A tryptophan sits among the strands, loops and helices that form this binding site, with histidines, leucines and an arginine for company. The target is the tyrosine specific protein phosphatases domain-containing protein of Lotharella globosa.

Target sequence: MLTVWHRPKTQHIFHLKESGVTMLITCQADREHAQAVGKECKRLGLKWVHVPLGGANLNRLKNREDMAKVITGLDQAYHLLKDGKEKALLHCAAGIHRTGICTYTLLRCSGEAKTRGEAMECIKAIRLHTHDGVRDWRINLAEEILIPLLSEKLSIDAPKQELVEIKDRKILAKLKSLERRGRAMPPSRK

The starting minibinder, 64 residues long: MRRFVFARQEEAVRRVLKRFGLSSSVPGPLREFLAILFLFNPDISPEEARRILRDLAADADDDQ

The predicted pose of the binder on its target:
């Protein structure tokens, strides 16, 4: 069982354990003190998975080492979730952008959702705020970057890529700016 | 769909408000957290829910 939320305060994580949560997945960078969540999980006997995303525009993934750490975290989450025994909370800061990208990637790579549409309906059922806030351009980044890399790590065929046309001029300008500041690792260069 | 919870958290928030007699003045993040706890443990008593809310409220001067 997986649900999503914004980052819980460290002192409130014990309530999650008391309710039967077995694992937290933290989609935040070390500079955001993600390790504080991990330390509290360890103290409480909860499993902790770190997906060190500094942002949902995937700027940190232009560095191969940072990308490998993100994919290793997603691979760990996948293997812990796949047998259906864990009760997990996946979060970032707000539980919207990085949470949406990671949840989408896991749903598609696991086959729990066979299409983009199915995955987005699953996210909507889990948390409406996450569905509404992640936006199509971030899901396109998950499709183009995270899904191929995680599929390779898992030794599975990647789901057929399903991109959506982005017509919003402010978003297109942002994507162009992201491309200038760094190159995403294209699937063909792995 | 054994691995994922597909129930909407908004519906769980409404159930939590009704079950525990909570007013709409309870801050949204506190209601959402209690709803998440209730998704994992439907046997939370009204007394336990109030204790949890008091603990969360003591720390709830952050805005998001």
């Amino acid at each position: 069982m997986l649900t999503v939320w914004h980052r819980p305060k460290t002192q409130h994580i014990f309530h999650l354990k008391e309710s039967g949560v077995t694992m937290l997945i933290t989609c935040q960078a070390d500079r955001e003190h993600a390790q504080a969540v991990g330390k509290e999980c360890k103290r409480l006997g909860l499993k902790w998975v770190h997906v060190p995303l500094g942002g949902a525009n995937l700027n940190r993934l232009k560095n191969r080492e940072d990308m490998a750490k993100v994919i290793t975290g997603l691979d760990q989450a996948y293997h812990l979730l796949k047998d259906g025994k864990e009760k997990a909370l996946l979060h970032c800061a707000a539980g919207i952008h990085r949470t949406g990208i990671c949840t989408y990637t896991l749903l598609r790579c696991s086959g729990e959702a066979k299409t983009r549409g199915e995955a987005m309906e699953c996210i909507k059922a889990i948390r409406l705020h996450t569905h509404d806030g992640v936006r199509d351009w971030r899901i396109n980044l998950a499709e183009e970057i995270l899904i191929p890399l995680l599929s390779e790590k898992l030794s599975i065929d990647a789901p057929k890529q399903e991109l959506v046309e982005i017509k919003d001029r402010k978003i297109l300008a942002k994507l162009k700016s992201l491309e200038r500041r760094g190159r995403a690792m294209p699937p063909s260069r792995k | 769909m054994r691995r994922f919870v597909f129930a909407r958290q908004e519906e769980a928030v409404r159930r939590v408000l009704k079950r525990f007699g909570l007013s709409s003045s309870v801050p949204g993040p506190l209601r959402e957290f209690l709803a998440i706890l209730f998704l994992f443990n439907p046997d939370i008593s009204p007394e336990e829910a109030r204790r949890i809310l008091r603990d969360l409220a003591a720390d709830a001067d952050d805005d998001q």

None of these binders has been made or tested, so every structure and binding effect is a prediction. All substitutions are in the binder, and each mutant is built on and compared with the baseline, the best design so far.

Binder F40, in helix 2, rests against target M1, T3, S19, V21 and K87, while D62, in helix 3, grazes target K9. How is predicted binding affected by F40P with D62E? Very negatively. The mutant has no reliable placement on the target. Proline probably sacrifices packing and disturbs the helix, though its effect cannot be separated from that of D62E.

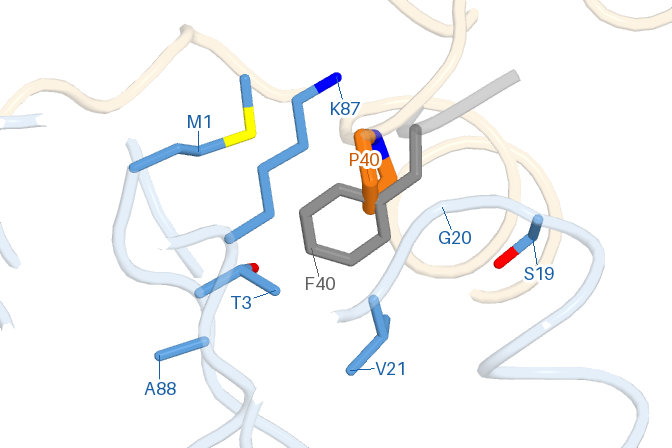
F40P, with the old side chain in gray, the new one in orange, and target residues including M1, T3, S19, V21 and K87 in blue. These views use one predicted model apiece and draw its polar contacts as dashes; the discussion ignores those that don't recur across predictions.

Binder R3, in the opening loop, forms a salt bridge with target E112. Would you expect R3Y to loosen the binder's hold? No, the predicted hold is about the same, and R3 stays. The tyrosine lies against target L81, K82 and S110, while binder V5 loses its backbone hydrogen bond with target L2. The new packing may offset the lost polar contacts.

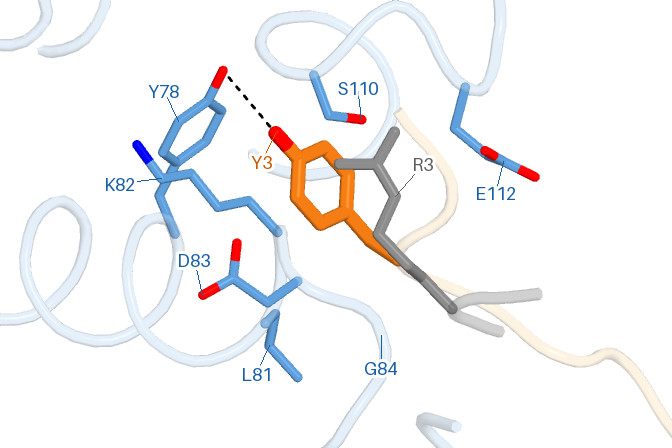
R3Y beside target L81, K82, S110 and E112.

Q64, at the binder's tail, has no lasting contact with the target. Compare Q64Y with the baseline: which is predicted to bind more tightly? Neither, so the baseline stands. The ring reaches target H6 and K9, but contacts made by a presumably mobile chain end may be worth little.

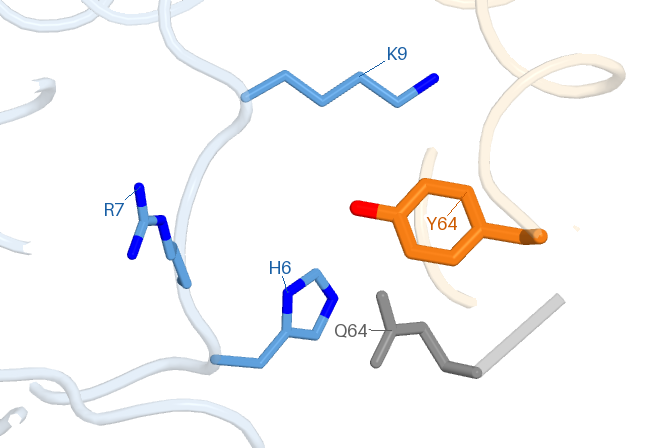
Q64Y near target H6, R7 and K9, with the old binder overlaid on the new pose.

Binder I36, in helix 2, touches target W5 and L89, and L56, in helix 3, touches target H12. Is I36T with L56M bad news for predicted binding? Yes, very bad news. Methionine still meets target H12, but threonine only skims target T3, L16 and L89. Lost hydrophobic packing on target W5 is a plausible cause, although neither substitution is isolated.

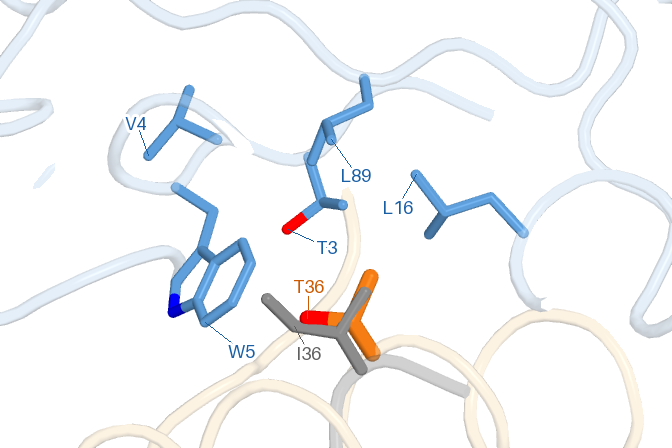
I36T among target T3, W5, L16 and L89.

Binder L56 leans on target H12 from helix 3. How does L56F alone affect predicted binding? Positively, and this mutant becomes the baseline. The phenylalanine spans target Q11, H12 and H15. Its broad ring probably covers this histidine-bearing helix better than leucine does, even though binder I52 gives up its contact with target H15.

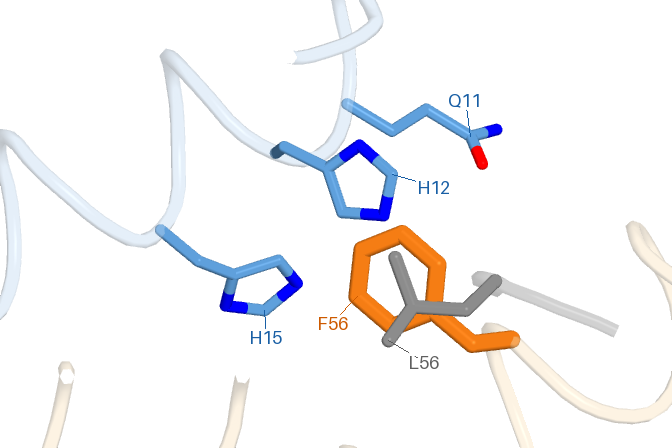
L56F beside target Q11, H12 and H15.

Binder L37, in helix 2, sits against target H15, L16 and S19, and D59, in helix 3, now hydrogen-bonds to target Q11. Would you expect L37I with D59S to loosen the hold? Yes, the computed hold loosens, and both are dropped. Isoleucine keeps the same partners, and serine touches target Q11 and hydrogen-bonds to target H12. Farther away, binder E10 loses a backbone hydrogen bond with target A125. The local contacts do not explain the decline.

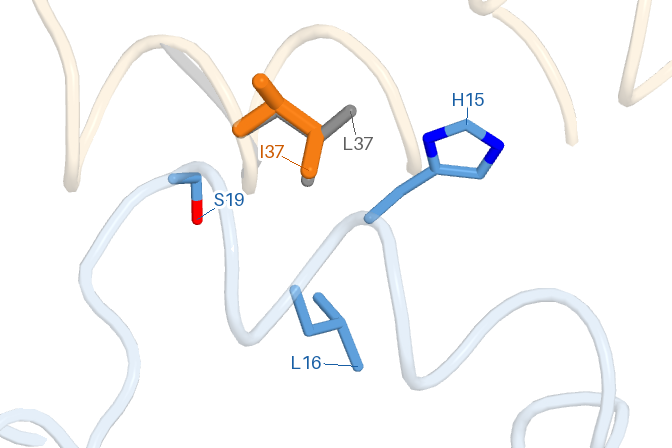
L37I beside target H15, L16 and S19.

Binder F33, in helix 2, nestles among target W5, H12, H15 and L16. Is F33D bad news for binding? Yes, the prediction is far worse, with no dependable bound arrangement. Aspartate probably leaves this aromatic and hydrophobic patch unfilled, while putting a charge where shedding water is costly.

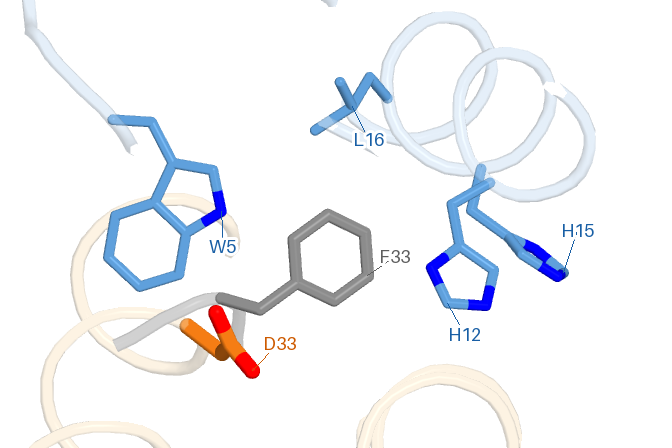
F33D among target W5, H12, H15 and L16.

Binder F40 covers target M1, T3, S19, V21 and K87. Between F40Q and the baseline, which is predicted to bind more tightly? The baseline, by a wide margin. The mutant cannot be placed with any certainty. Glutamine is comfortable in helices, so the likely problem is its polar amide at a spot that prefers a nonpolar group.

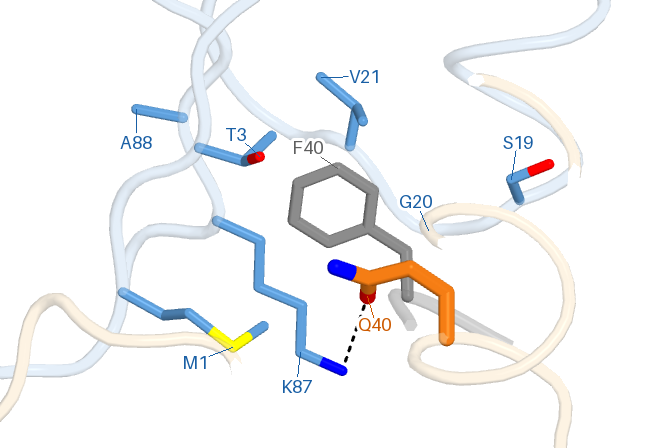
F40Q among target M1, T3, S19, V21 and K87.

Binder Q9, in helix 1, hydrogen-bonds to target T3 and the backbone of V4, while its own backbone pairs with target A125 and I126. What does Q9I do to predicted binding? Very little, and Q9 stays. Isoleucine keeps the backbone bond to target I126 and lies against I126 and R127. Nonpolar contact may compensate for the missing hydrogen bonds.

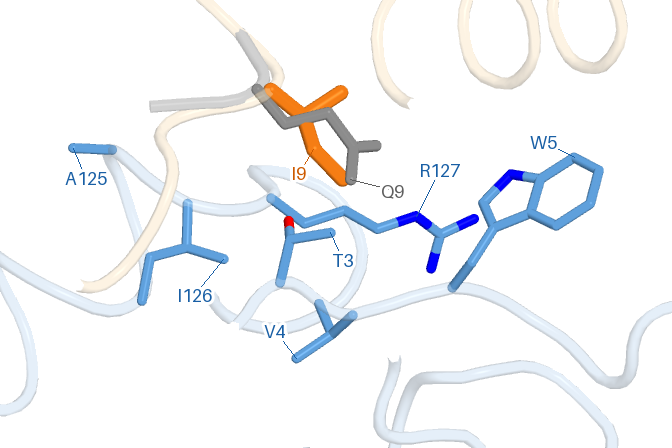
Q9I with target T3, V4, A125, I126 and R127.

Binder F33 contacts target W5, H12, H15 and L16, and binder F56 contacts target Q11, H12 and H15. Should F33Y with F56D loosen the hold? Yes, it is predicted to loosen, so both phenylalanines stay. Tyrosine retains only target W5 and H12, and aspartate hydrogen-bonds to target H12. Reduced coverage of the target helix is the likely cost, and either substitution could contribute.

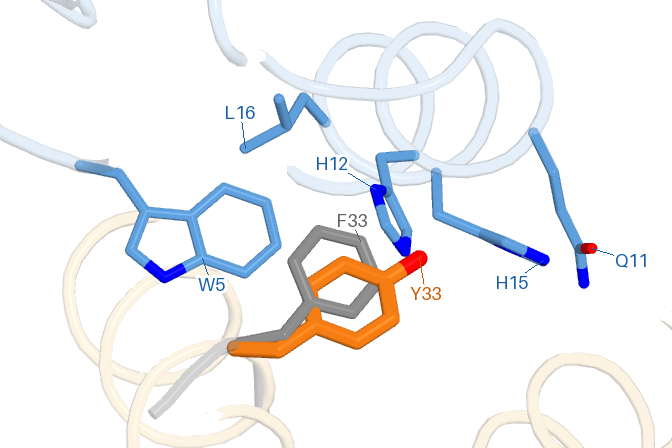
F33Y among target W5, H12, H15 and L16.

Binder D59 makes a hydrogen bond to target Q11. Is D59E bad news for predicted binding? It is neither good nor bad, and the baseline is kept. The longer side chain forms a salt bridge with target K9 instead, apparently trading one polar contact for another of similar value.

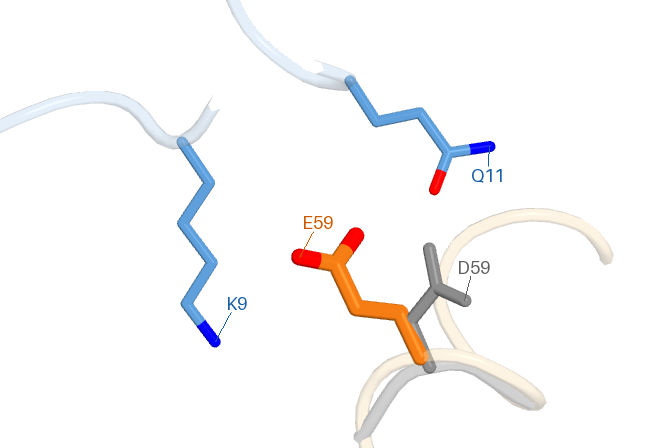
D59E near target K9 and Q11.

In helix 2, binder E32 touches and hydrogen-bonds to target W5 and forms a salt bridge with target R127, while binder I36 meets target T3, W5 and L89. Which should bind more tightly, the baseline or E32Q with I36N? The prediction strongly favors the baseline. No trustworthy complex emerges for the mutant. Removing the charge and making a hydrophobic neighbor polar could each undermine the contacts around target W5.

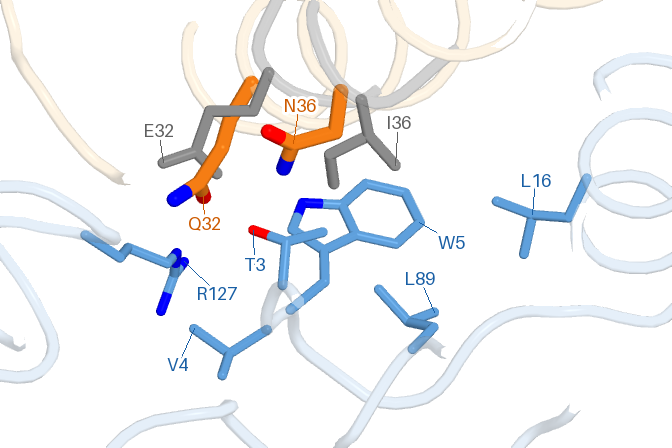
I36N and E32Q near target T3, W5, L89 and R127, with the mutant overlaid on the earlier design's pose.

In helix 2, binder P29 only brushes target W5 and H6, while F40 lies across target M1, T3, S19, V21 and K87. How does predicted binding respond to P29E with F40V? Positively, and both enter the baseline. Glutamate settles against target W5 and H6. Valine touches target S19, G20 and V21, and its backbone hydrogen-bonds to target K87. A smaller nonpolar residue seems sufficient at position 40, but the gain cannot be assigned to either substitution.

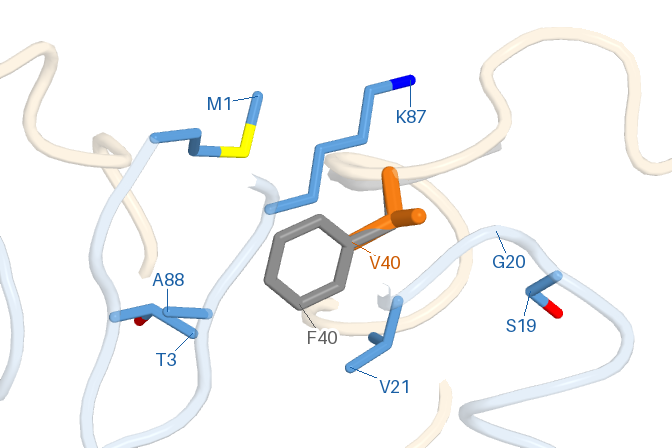
F40V among target M1, T3, S19, G20, V21 and K87.

Binder L37 fits against target H15, L16 and S19. Would you expect L37K to weaken the hold? Yes, the predicted hold weakens greatly, and the binder's position becomes uncertain. Lysine probably brings a charge into a sheltered contact with no partner to balance it.

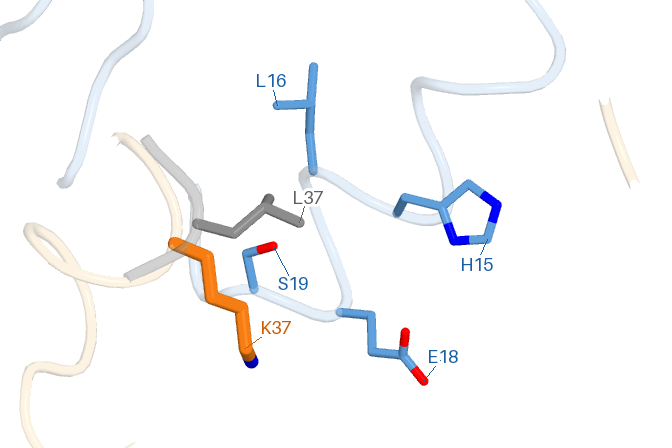
L37K beside target H15, L16, E18 and S19.

In the binder's opening loop, F6 touches target L2, L107, E112 and I126, and R8 just reaches target A125. Is F6I with R8S bad news for predicted binding? Yes, and neither is kept. Isoleucine loses target L2 but retains the other partners, while serine touches target A125 and hydrogen-bonds to its backbone. Isoleucine may fill the space less well than the ring, though R8S could also be responsible.

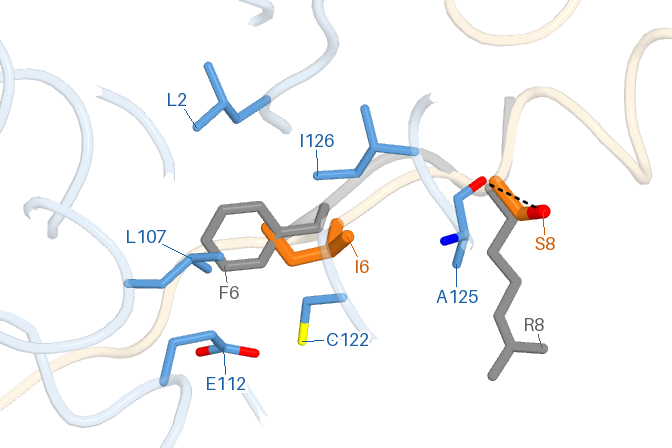
F6I and R8S with target L2, L107, E112, A125 and I126.

In the same loop, binder F4 is surrounded by target Y78, L81, K82, L106, S110 and E112, and binder R8 grazes target A125. Compare F4R plus R8S with the baseline: which binds more tightly in the prediction? The baseline does. The new arginine finds no stable partner, serine rests on target A125, and binder V5 and F6 both lose contacts. Removing the ring may unseat the loop, but this pair does not isolate that effect.

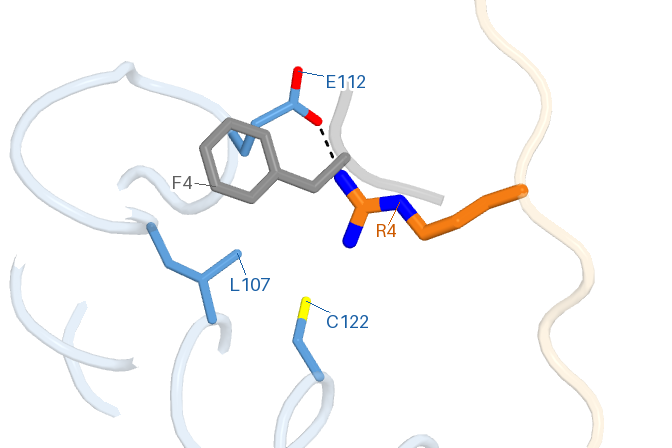
F4R with target L107, E112 and C122, the old binder overlaid on the new pose.

Binder V5, in the opening loop, touches target M1 and pairs backbones with target L2, while A60, in helix 3, makes no persistent contact. How is predicted binding affected by V5R with A60L? Positively, and the pair joins the baseline. Arginine keeps the backbone bond but loses target M1, and leucine gains no steady partner. Binder Q9 now rests against target T3 without hydrogen-bonding to it. These contacts offer no clear explanation for the gain.

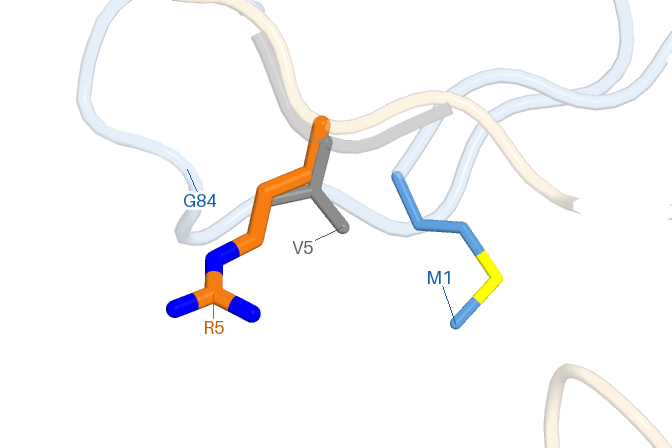
V5R near target M1 and G84.

Binder F4 now sits among target Y78, L81, K82, L106 and S110. Would you expect F4R alone to loosen the hold? Yes, the predicted hold is far looser, and F4 stays. Arginine merely brushes target E112 and the binder shifts, so that its F33 leaves target H12. Binder R51 gains a salt bridge with target E18, but binder D55 brings a like charge close to that residue. The ring at position 4 probably anchors the loop in a largely hydrophobic pocket that suits arginine poorly.

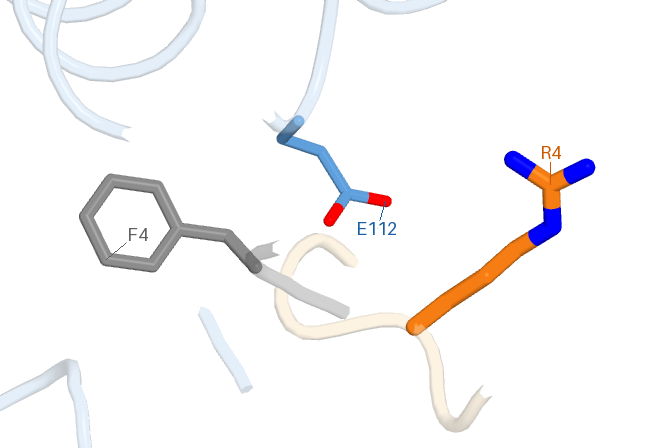
F4R near target E112, with the old binder overlaid on the new pose.

The best design overall carries V5R, P29E, F40V, L56F and A60L. It is predicted to bind far better than the starting design, with a confidently modelled interface.

Final sequence: MRRFRFARQEEAVRRVLKRFGLSSSVPGELREFLAILFLVNPDISPEEARRILRDFAADLDDDQ

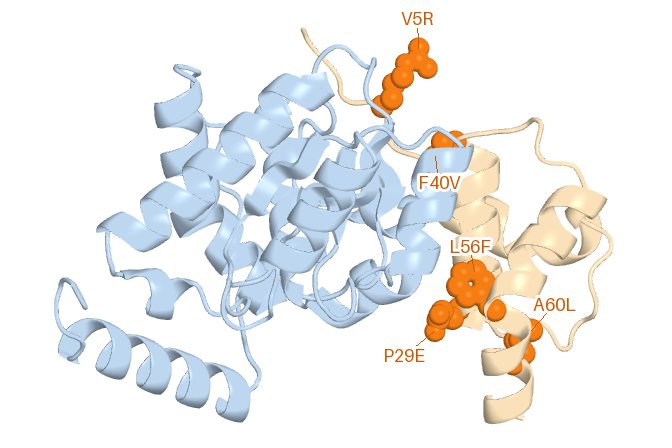
The whole final complex, with the target in pale blue, the binder in pale orange, and side chains that differ from the start as orange spheres.

The predictions favor a binder whose helix 2 presents a nonpolar face to the target, with phenylalanine at 33, isoleucine at 36, leucine at 37 and a hydrophobic residue at 40, where valine can serve. Beside that face, binder E32 engages target W5 and R127, although its contribution is never isolated. Aromatic rings are also favored at binder position 4, in the pocket around target Y78, L81 and L106, and at 56, across target Q11, H12 and H15. Binder F6 and the backbone pairing with target L2, A125 and I126 look worth preserving. P29E with F40V, and V5R with A60L, are supported only as pairs, while binder positions 3, 9, 59 and 64 each tolerate a substitution without benefit. Above all, the predictions argue against putting charged or polar side chains in place of the binder's hydrophobic anchors at 4, 33, 37 and 40, and probably at 36.